# Reading the interface between a minibinder and a GIY-YIG protein

The target, a bacterial GIY-YIG domain-containing protein: MKQFYYIYVLRSLKDEKNYTGYTKNLKLRFEQHTNGEVESTRNRRPLVLIYFEGCLNQQDAMHREKYLKTHYGIMYLKNRLKQWSNEGSNLI

The starting binder, 64 residues long: QLRIDPELLDKDDNLVFDDPKVDPDGGIVAFTIVDGKPSPSQSKLIEKYEKAVKEAYEKWKAKQ

The predicted pose of the binder on its target:
Amino acid sequence: MKQFYYIYVLRSLKDEKNYTGYTKNLKLRFEQHTNGEVESTRNRRPLVLIYFEGCLNQQDAMHREKYLKTHYGIMYLKNRLKQWSNEGSNLI
Amino acid sequence: QLRIDPELLDKDDNLVFDDPKVDPDGGIVAFTIVDGKPSPSQSKLIEKYEKAVKEAYEKWKAKQ
Repeated sequence: MKQFYYIYVLRSLKDEKNYTGYTKNLKLRFEQHTNGEVESTRNRRPLVLIYFEGCLNQQDAMHREKYLKTHYGIMYLKNRLKQWSNEGSNLI
Repeated sequence: QLRIDPELLDKDDNLVFDDPKVDPDGGIVAFTIVDGKPSPSQSKLIEKYEKAVKEAYEKWKAKQ
């Protein structure tokens, strides 16, 4: 069975800013964030998962996480998630 | 990016995946979650996402 590595992006509903990380266990890591066990996001709760990528190589996942934290990665996410943001606005 | 069979997700889970880009050396497979609304059971939803990703990958691989 192949080991998946996940790159994930959380949106803070408190400050409306993103947090990017990587993990081998997406459910567990998300629970750690929501339970306040991750210092960097503890005071930024509530958090929602808005994006993730799966890959089969740990080094590629780490490189991808670093990229998504750059200006270009942020622009990529904004463009990709544009439809979600528009639909959410229309439904709220 | 991995496309997930819509029949693998129930009505409460709005999950949108793009086509996977699978490198033979274990490259990046990207997925998008469309629903960013708070959910009382987002952990259960994430567990379903992880299962769907693995199943979609195996289905895609079997067709190659």

The site centers on an exposed strand of the target. The binder's second strand lies alongside it, with backbone hydrogen bonds from binder Val29 and Phe31 to target Gly54 and Phe52. The binder's helix covers a neighboring, largely hydrophobic patch formed by target Phe4, Tyr6, Leu26, Phe30, Leu49 and Phe52. Charged target residues, including Lys2, Lys27, Asp60, Arg64 and Arg80, surround the site.

All structures and changes in binding described here come from computation, not from experiment. Every mutation is in the binder, and each mutant is compared with the reference, meaning the best design up to that point.

## D35E

D35E is predicted to be harmless. Binder Asp35, in the second strand, only grazes target Leu49 and Trp84, and glutamate keeps its charge while adding one methylene. The mutant has no reliable pose, so its contacts cannot be read. The starting design remains the reference.

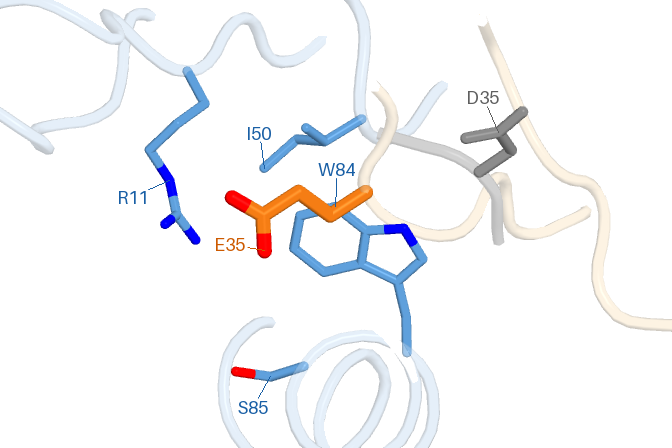
D35E overlaid on the reference pose near target Ile50 and Trp84, with the old side chain gray, the new one orange and target residues blue. Here and below, any dashes link polar atoms that lie close in one sampled model; only those that persist from model to model count as bonds in the text.

## E47D

The E47D mutant scores level with the reference. In the binder's helix, Glu47 packs against target Lys27 and forms a salt bridge with it. The shorter aspartate keeps the packing without the bridge, while binder Ile33 gains a backbone hydrogen bond to target Ile50. Either the bridge matters little or gains elsewhere offset it. Glu47 stays.

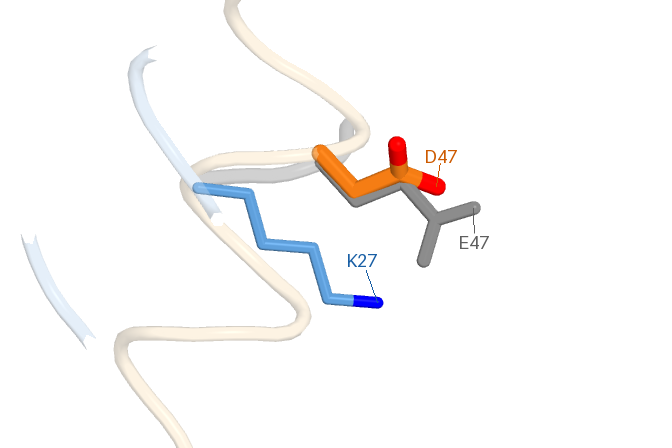
E47D beside target Lys27.

## P6V + G27V

This double mutant is a better predicted binder and becomes the reference. Position 6, in the binder's first strand, has no lasting target contact as proline or valine. In a binder loop, Gly27 loses its backbone hydrogen bond to target Leu56, and the new valine only brushes Gly54 and Cys55.

The pose shifts, however, and two salt bridges appear: binder Glu7 to target Arg80, and binder Lys11 to target Asp60. The benefit may come from this repositioning, though neither mutation can be credited separately.

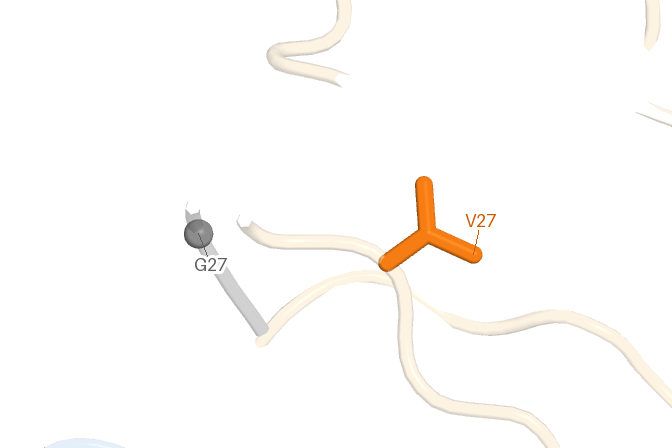
G27V, with the old binder overlaid on the new pose.

## S43H + I46E

Together, S43H and I46E are predicted to be harmful, and neither is kept. Both sit in the binder's helix, where Ser43 rests against target Lys27 and Glu31, and Ile46 nestles among Leu26, Lys27, Phe30 and Leu49. The mutant yields no dependable pose. Burying a carboxylate in that mostly nonpolar patch is a plausible cost, but the bulkier histidine could also contribute.

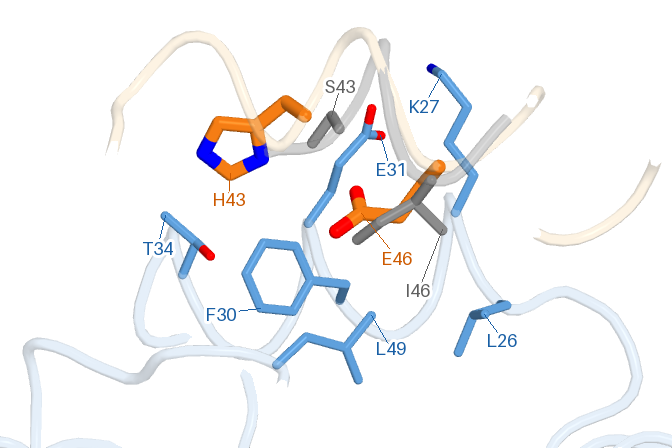
S43H and I46E among target Leu26, Lys27, Phe30, Glu31 and Leu49.

## E50F

E50F scores far below the reference. Glu50, in the binder's helix, packs against target Tyr6 and Leu26 and hydrogen-bonds to the Leu26 backbone. Phenylalanine might seem suited to such neighbors, but its ring cannot replace that hydrogen bond. With no trustworthy pose for the mutant, the inference is that this spot needs a polar tip, less bulk, or both.

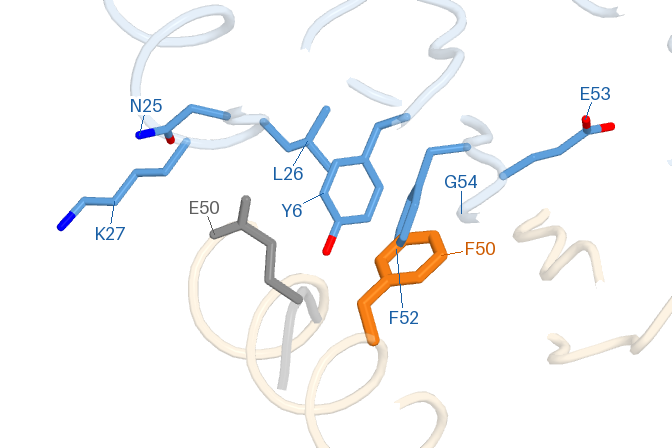
E50F overlaid on the reference pose, near target Tyr6, Leu26 and Lys27.

## D13G + V29R

This pair is predicted to be harmless, leaving the reference in place. Binder Asp13, in a loop, forms a salt bridge with target Arg64, hydrogen-bonds to Tyr67 and packs against Tyr76; glycine gives all of this up. In the second strand, Val29 bonds to target Gly54 through its backbone. In a shifted pose, Arg29 instead makes a salt bridge with target Glu53 and a hydrogen bond to Tyr76, but brings its positive charge close to Arg64 and Arg80. The gains and losses may simply cancel.

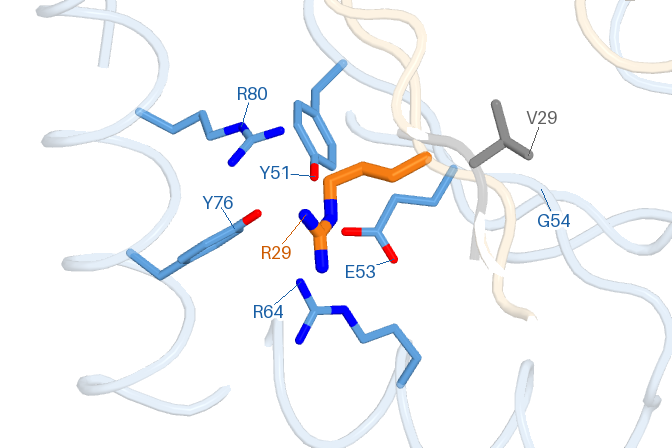
V29R with target Glu53, Arg64, Tyr76 and Arg80.

## D25G

D25G gives a poorer predicted binder. Asp25, in a binder loop, forms a salt bridge with target Lys2. Glycine removes the charge and allows more backbone motion, either of which could loosen this edge of the interface. The mutant's pose is too uncertain to settle the matter, and Asp25 stays.

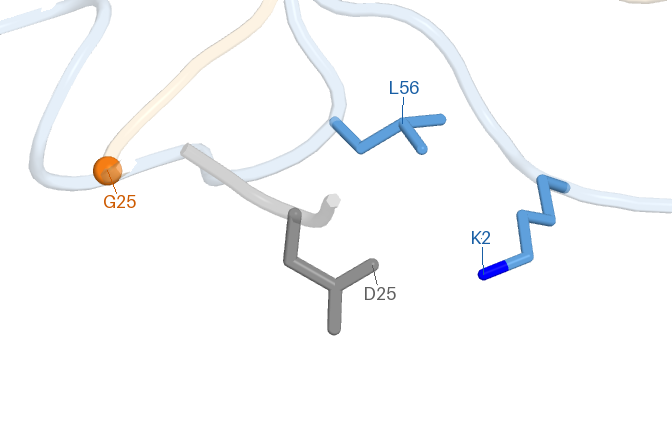
D25G overlaid on the reference pose, near target Lys2 and Leu56.

## D5Q

The D5Q mutant scores far above the reference and replaces it. Asp5, in the binder's first strand, makes only glancing contact with target Arg80, and the neutral glutamine has no consistent partner. Elsewhere, the backbone of binder Gly36 gains a hydrogen bond to target Gln83, while binder Lys11 stops packing against target Asp60. These modest changes do not explain so large a predicted gain.

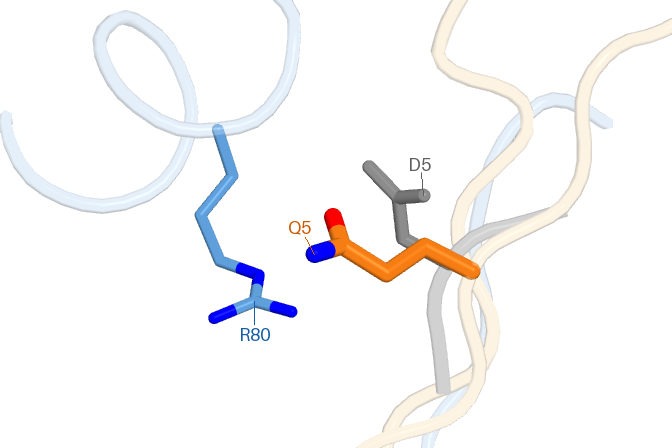
D5Q near target Arg80.

## I28L + Q42N

These two mutations are predicted to be very harmful, and both are dropped. Ile28, in the binder's second strand, packs against target Glu53 and Arg64, whereas leucine finds no stable contact. Binder Gln42, in a loop, packs against target Phe30 and Leu49 and hydrogen-bonds to the Leu49 backbone; the shorter asparagine just skims Phe30.

The pose moves, and the bonds from binder Asp25, Ile33 and Gly36 disappear. Conservative swaps can still alter branching and reach, although the harm cannot be assigned to either one here.

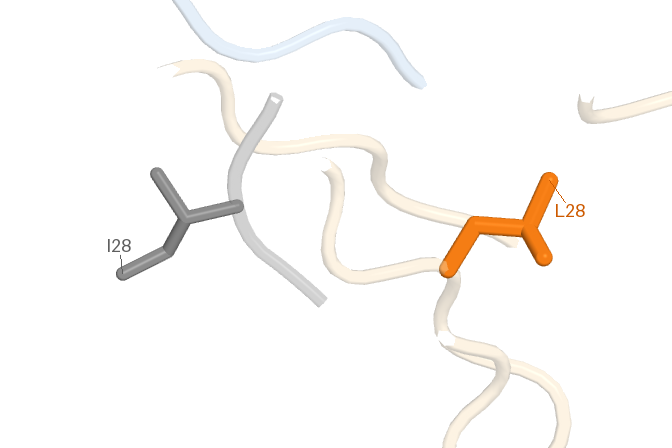
I28L, with the old binder overlaid on the new pose.

## D25Y + E47D

Combining D25Y with E47D makes a much poorer predicted binder. Tyr25 loses the salt bridge to target Lys2 and lies only loosely against Leu56, Asn57 and Asp60. Asp47 this time retains both packing and a salt bridge with target Lys27. Since E47D alone was neutral in the starting design, D25Y is the likelier cause. Glycine and tyrosine differ greatly in size yet both lack a charge, which suggests that position 25 needs its acid.

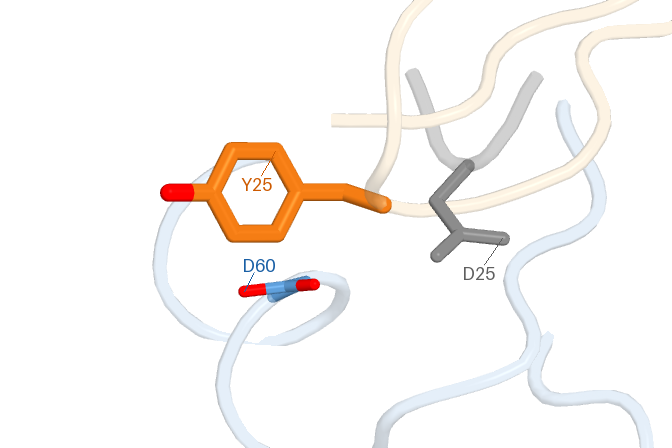
D25Y near target Asp60, with the old binder overlaid on the new pose.

## E7W

E7W scores well below the reference, a large drop. Glu7, in the binder's first strand, forms a salt bridge with target Arg80, and tryptophan makes no lasting contact in its place. The pose also shifts, breaking the bridges from binder Asp13 to target Arg64 and from binder Asp25 to target Lys2. Glu7 may therefore help position the whole binder.

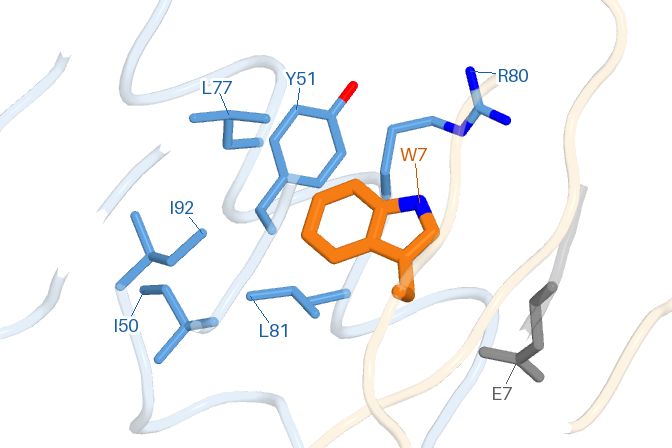
E7W near target Tyr51, Arg80 and Leu81, with the old binder overlaid on the new pose.

## K11R

K11R is predicted to be helpful, and this mutant becomes the reference. Lys11, in a binder loop, by now makes only slight contact with target Arg64. Arginine packs against target Asp60 and forms a salt bridge with it, probably because its longer side chain and broad guanidinium group reach the carboxylate more readily. The predicted gain comes even though binder Gln42 loses its contacts with target Phe30 and the Leu49 backbone.

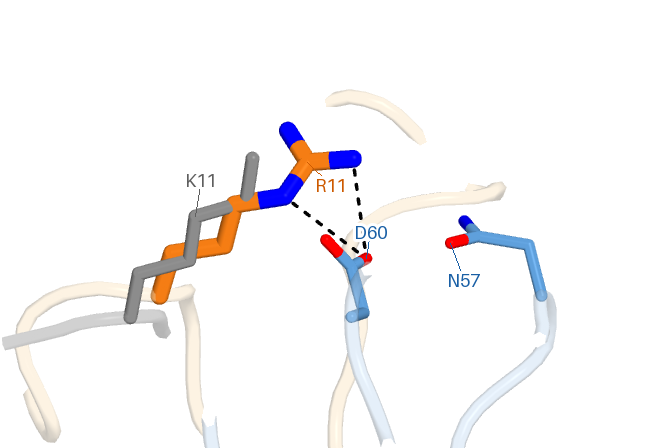
K11R with target Asn57 and Asp60.

## A30Y + S39W

The mutant carrying both aromatics is a far poorer predicted binder and is set aside. Ala30, in the binder's second strand, packs against target Tyr51, and tyrosine extends that contact to Glu53. Binder Ser39, in a loop, grazes target Val48, while tryptophan finds no regular partner. The pose shifts, and binder Ile28 comes away from target Glu53 and Arg64. The added bulk may disturb the fit, but either ring could be responsible.

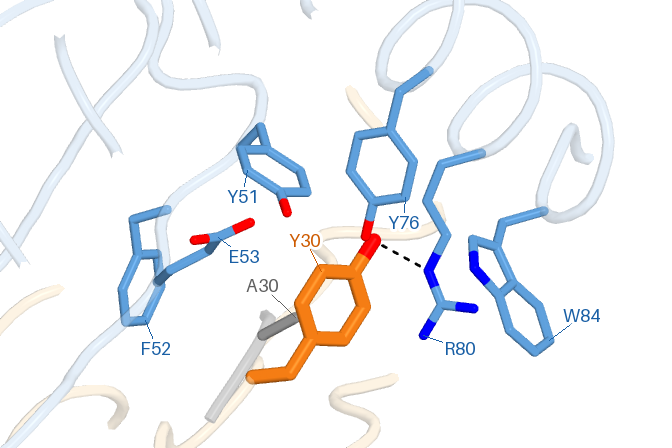
A30Y among target Tyr51, Glu53, Tyr76 and Arg80.

## G36W

The prediction for G36W is strongly harmful. Gly36, in the loop after the binder's second strand, hydrogen-bonds through its backbone to target Gln83. Tryptophan trades that bond for packing against target Arg11, Val48 and Ile50. Meanwhile, binder Pro38 and Pro40 lose contact with target Trp84 and Pro46, respectively. The loop probably relies on glycine's small size or backbone freedom, and new packing does not make up for it.

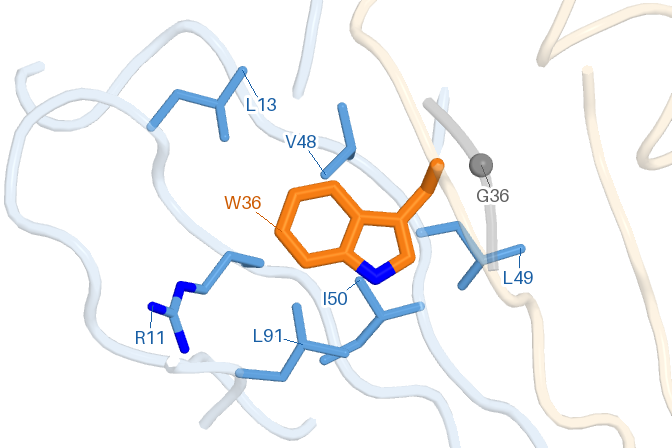
G36W near target Arg11, Val48 and Ile50, with the old binder overlaid on the new pose.

## E7K

With E7K, the design scores far below the reference. Reversing the charge removes binder Glu7's salt bridge to target Arg80, which the lysine scarcely touches and would be expected to repel. The hydrogen bond from binder Gly36 to target Gln83 also goes. Tryptophan and lysine both fare badly at position 7, pointing to the lost carboxylate as the common cause.

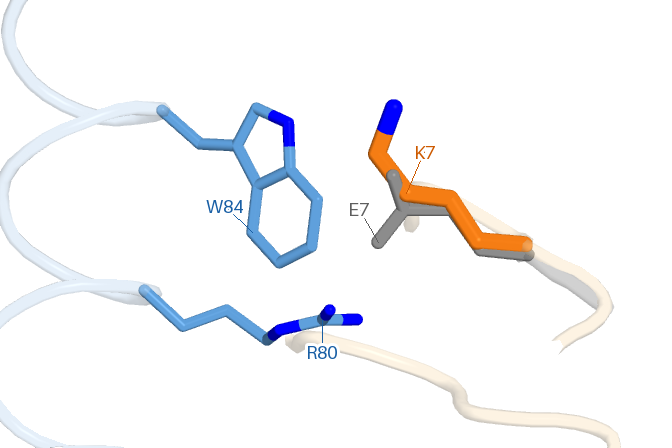
E7K near target Arg80 and Trp84.

## I33P

I33P produces a much poorer predicted binder. Ile33, in the binder's second strand, packs against target Ile50 and uses its backbone to hydrogen-bond with both the Ile50 backbone and Gln83. Proline keeps none of these contacts. It has no amide hydrogen to donate and fits poorly within a strand, so it probably disrupts the pairing. The pose shifts, and the salt bridges from binder Arg11 and Asp13 are lost too.

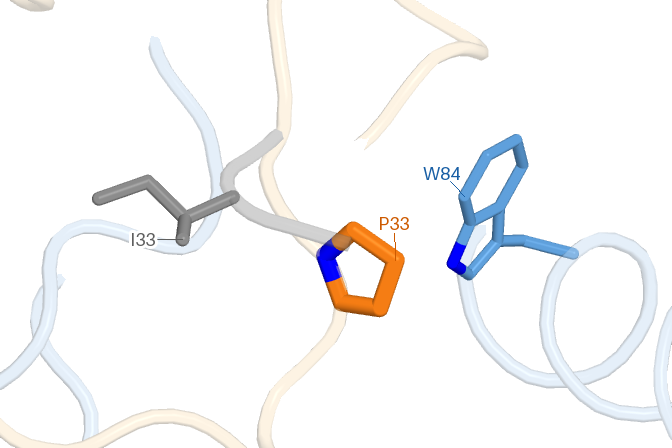
I33P near target Trp84, with the old binder overlaid on the new pose.

## The final design

The best design is the K11R mutant, which carries D5Q + P6V + K11R + G27V. It is a far better predicted binder than the starting design, and its interface is modelled with confidence.

Its sequence: QLRIQVELLDRDDNLVFDDPKVDPDGVIVAFTIVDGKPSPSQSKLIEKYEKAVKEAYEKWKAKQ

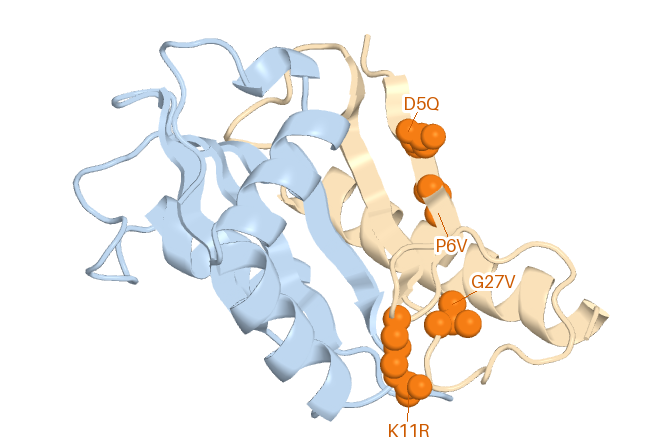
The final complex, with the target pale blue, the binder pale orange and the side chains that differ from the start as orange spheres.

## What this target wants from a binder

The predictions favor an intact strand pairing, with binder Val29, Phe31 and Ile33 bonded to the backbone of target Gly54, Phe52 and Ile50, followed by a loop that keeps Gly36. In the binder's helix, Ile46, Tyr49, Val53 and Tyr57 cover the hydrophobic patch, although only Ile46 was varied, and only in a pair. Among them, position 50 favors a glutamate that can hydrogen-bond to the backbone of target Leu26 and Lys27.

Around the rim, the models favor complementary charges: binder Glu7 for target Arg80, binder Asp25 for target Lys2, and binder Arg11 for target Asp60. Positions 35 and 47 accept either acid. Glutamine is preferred over aspartate at position 5, as is the valine pair at 6 and 27 over the original residues, though none of these three holds a firm target contact.

The predictions argue against proline in the pairing strand, loss of the acids at 7 and 25, and large aromatics at 7, 36 or 50. A new contact appears worthwhile only when the strand pairing, loop shape and charge pairs around it survive.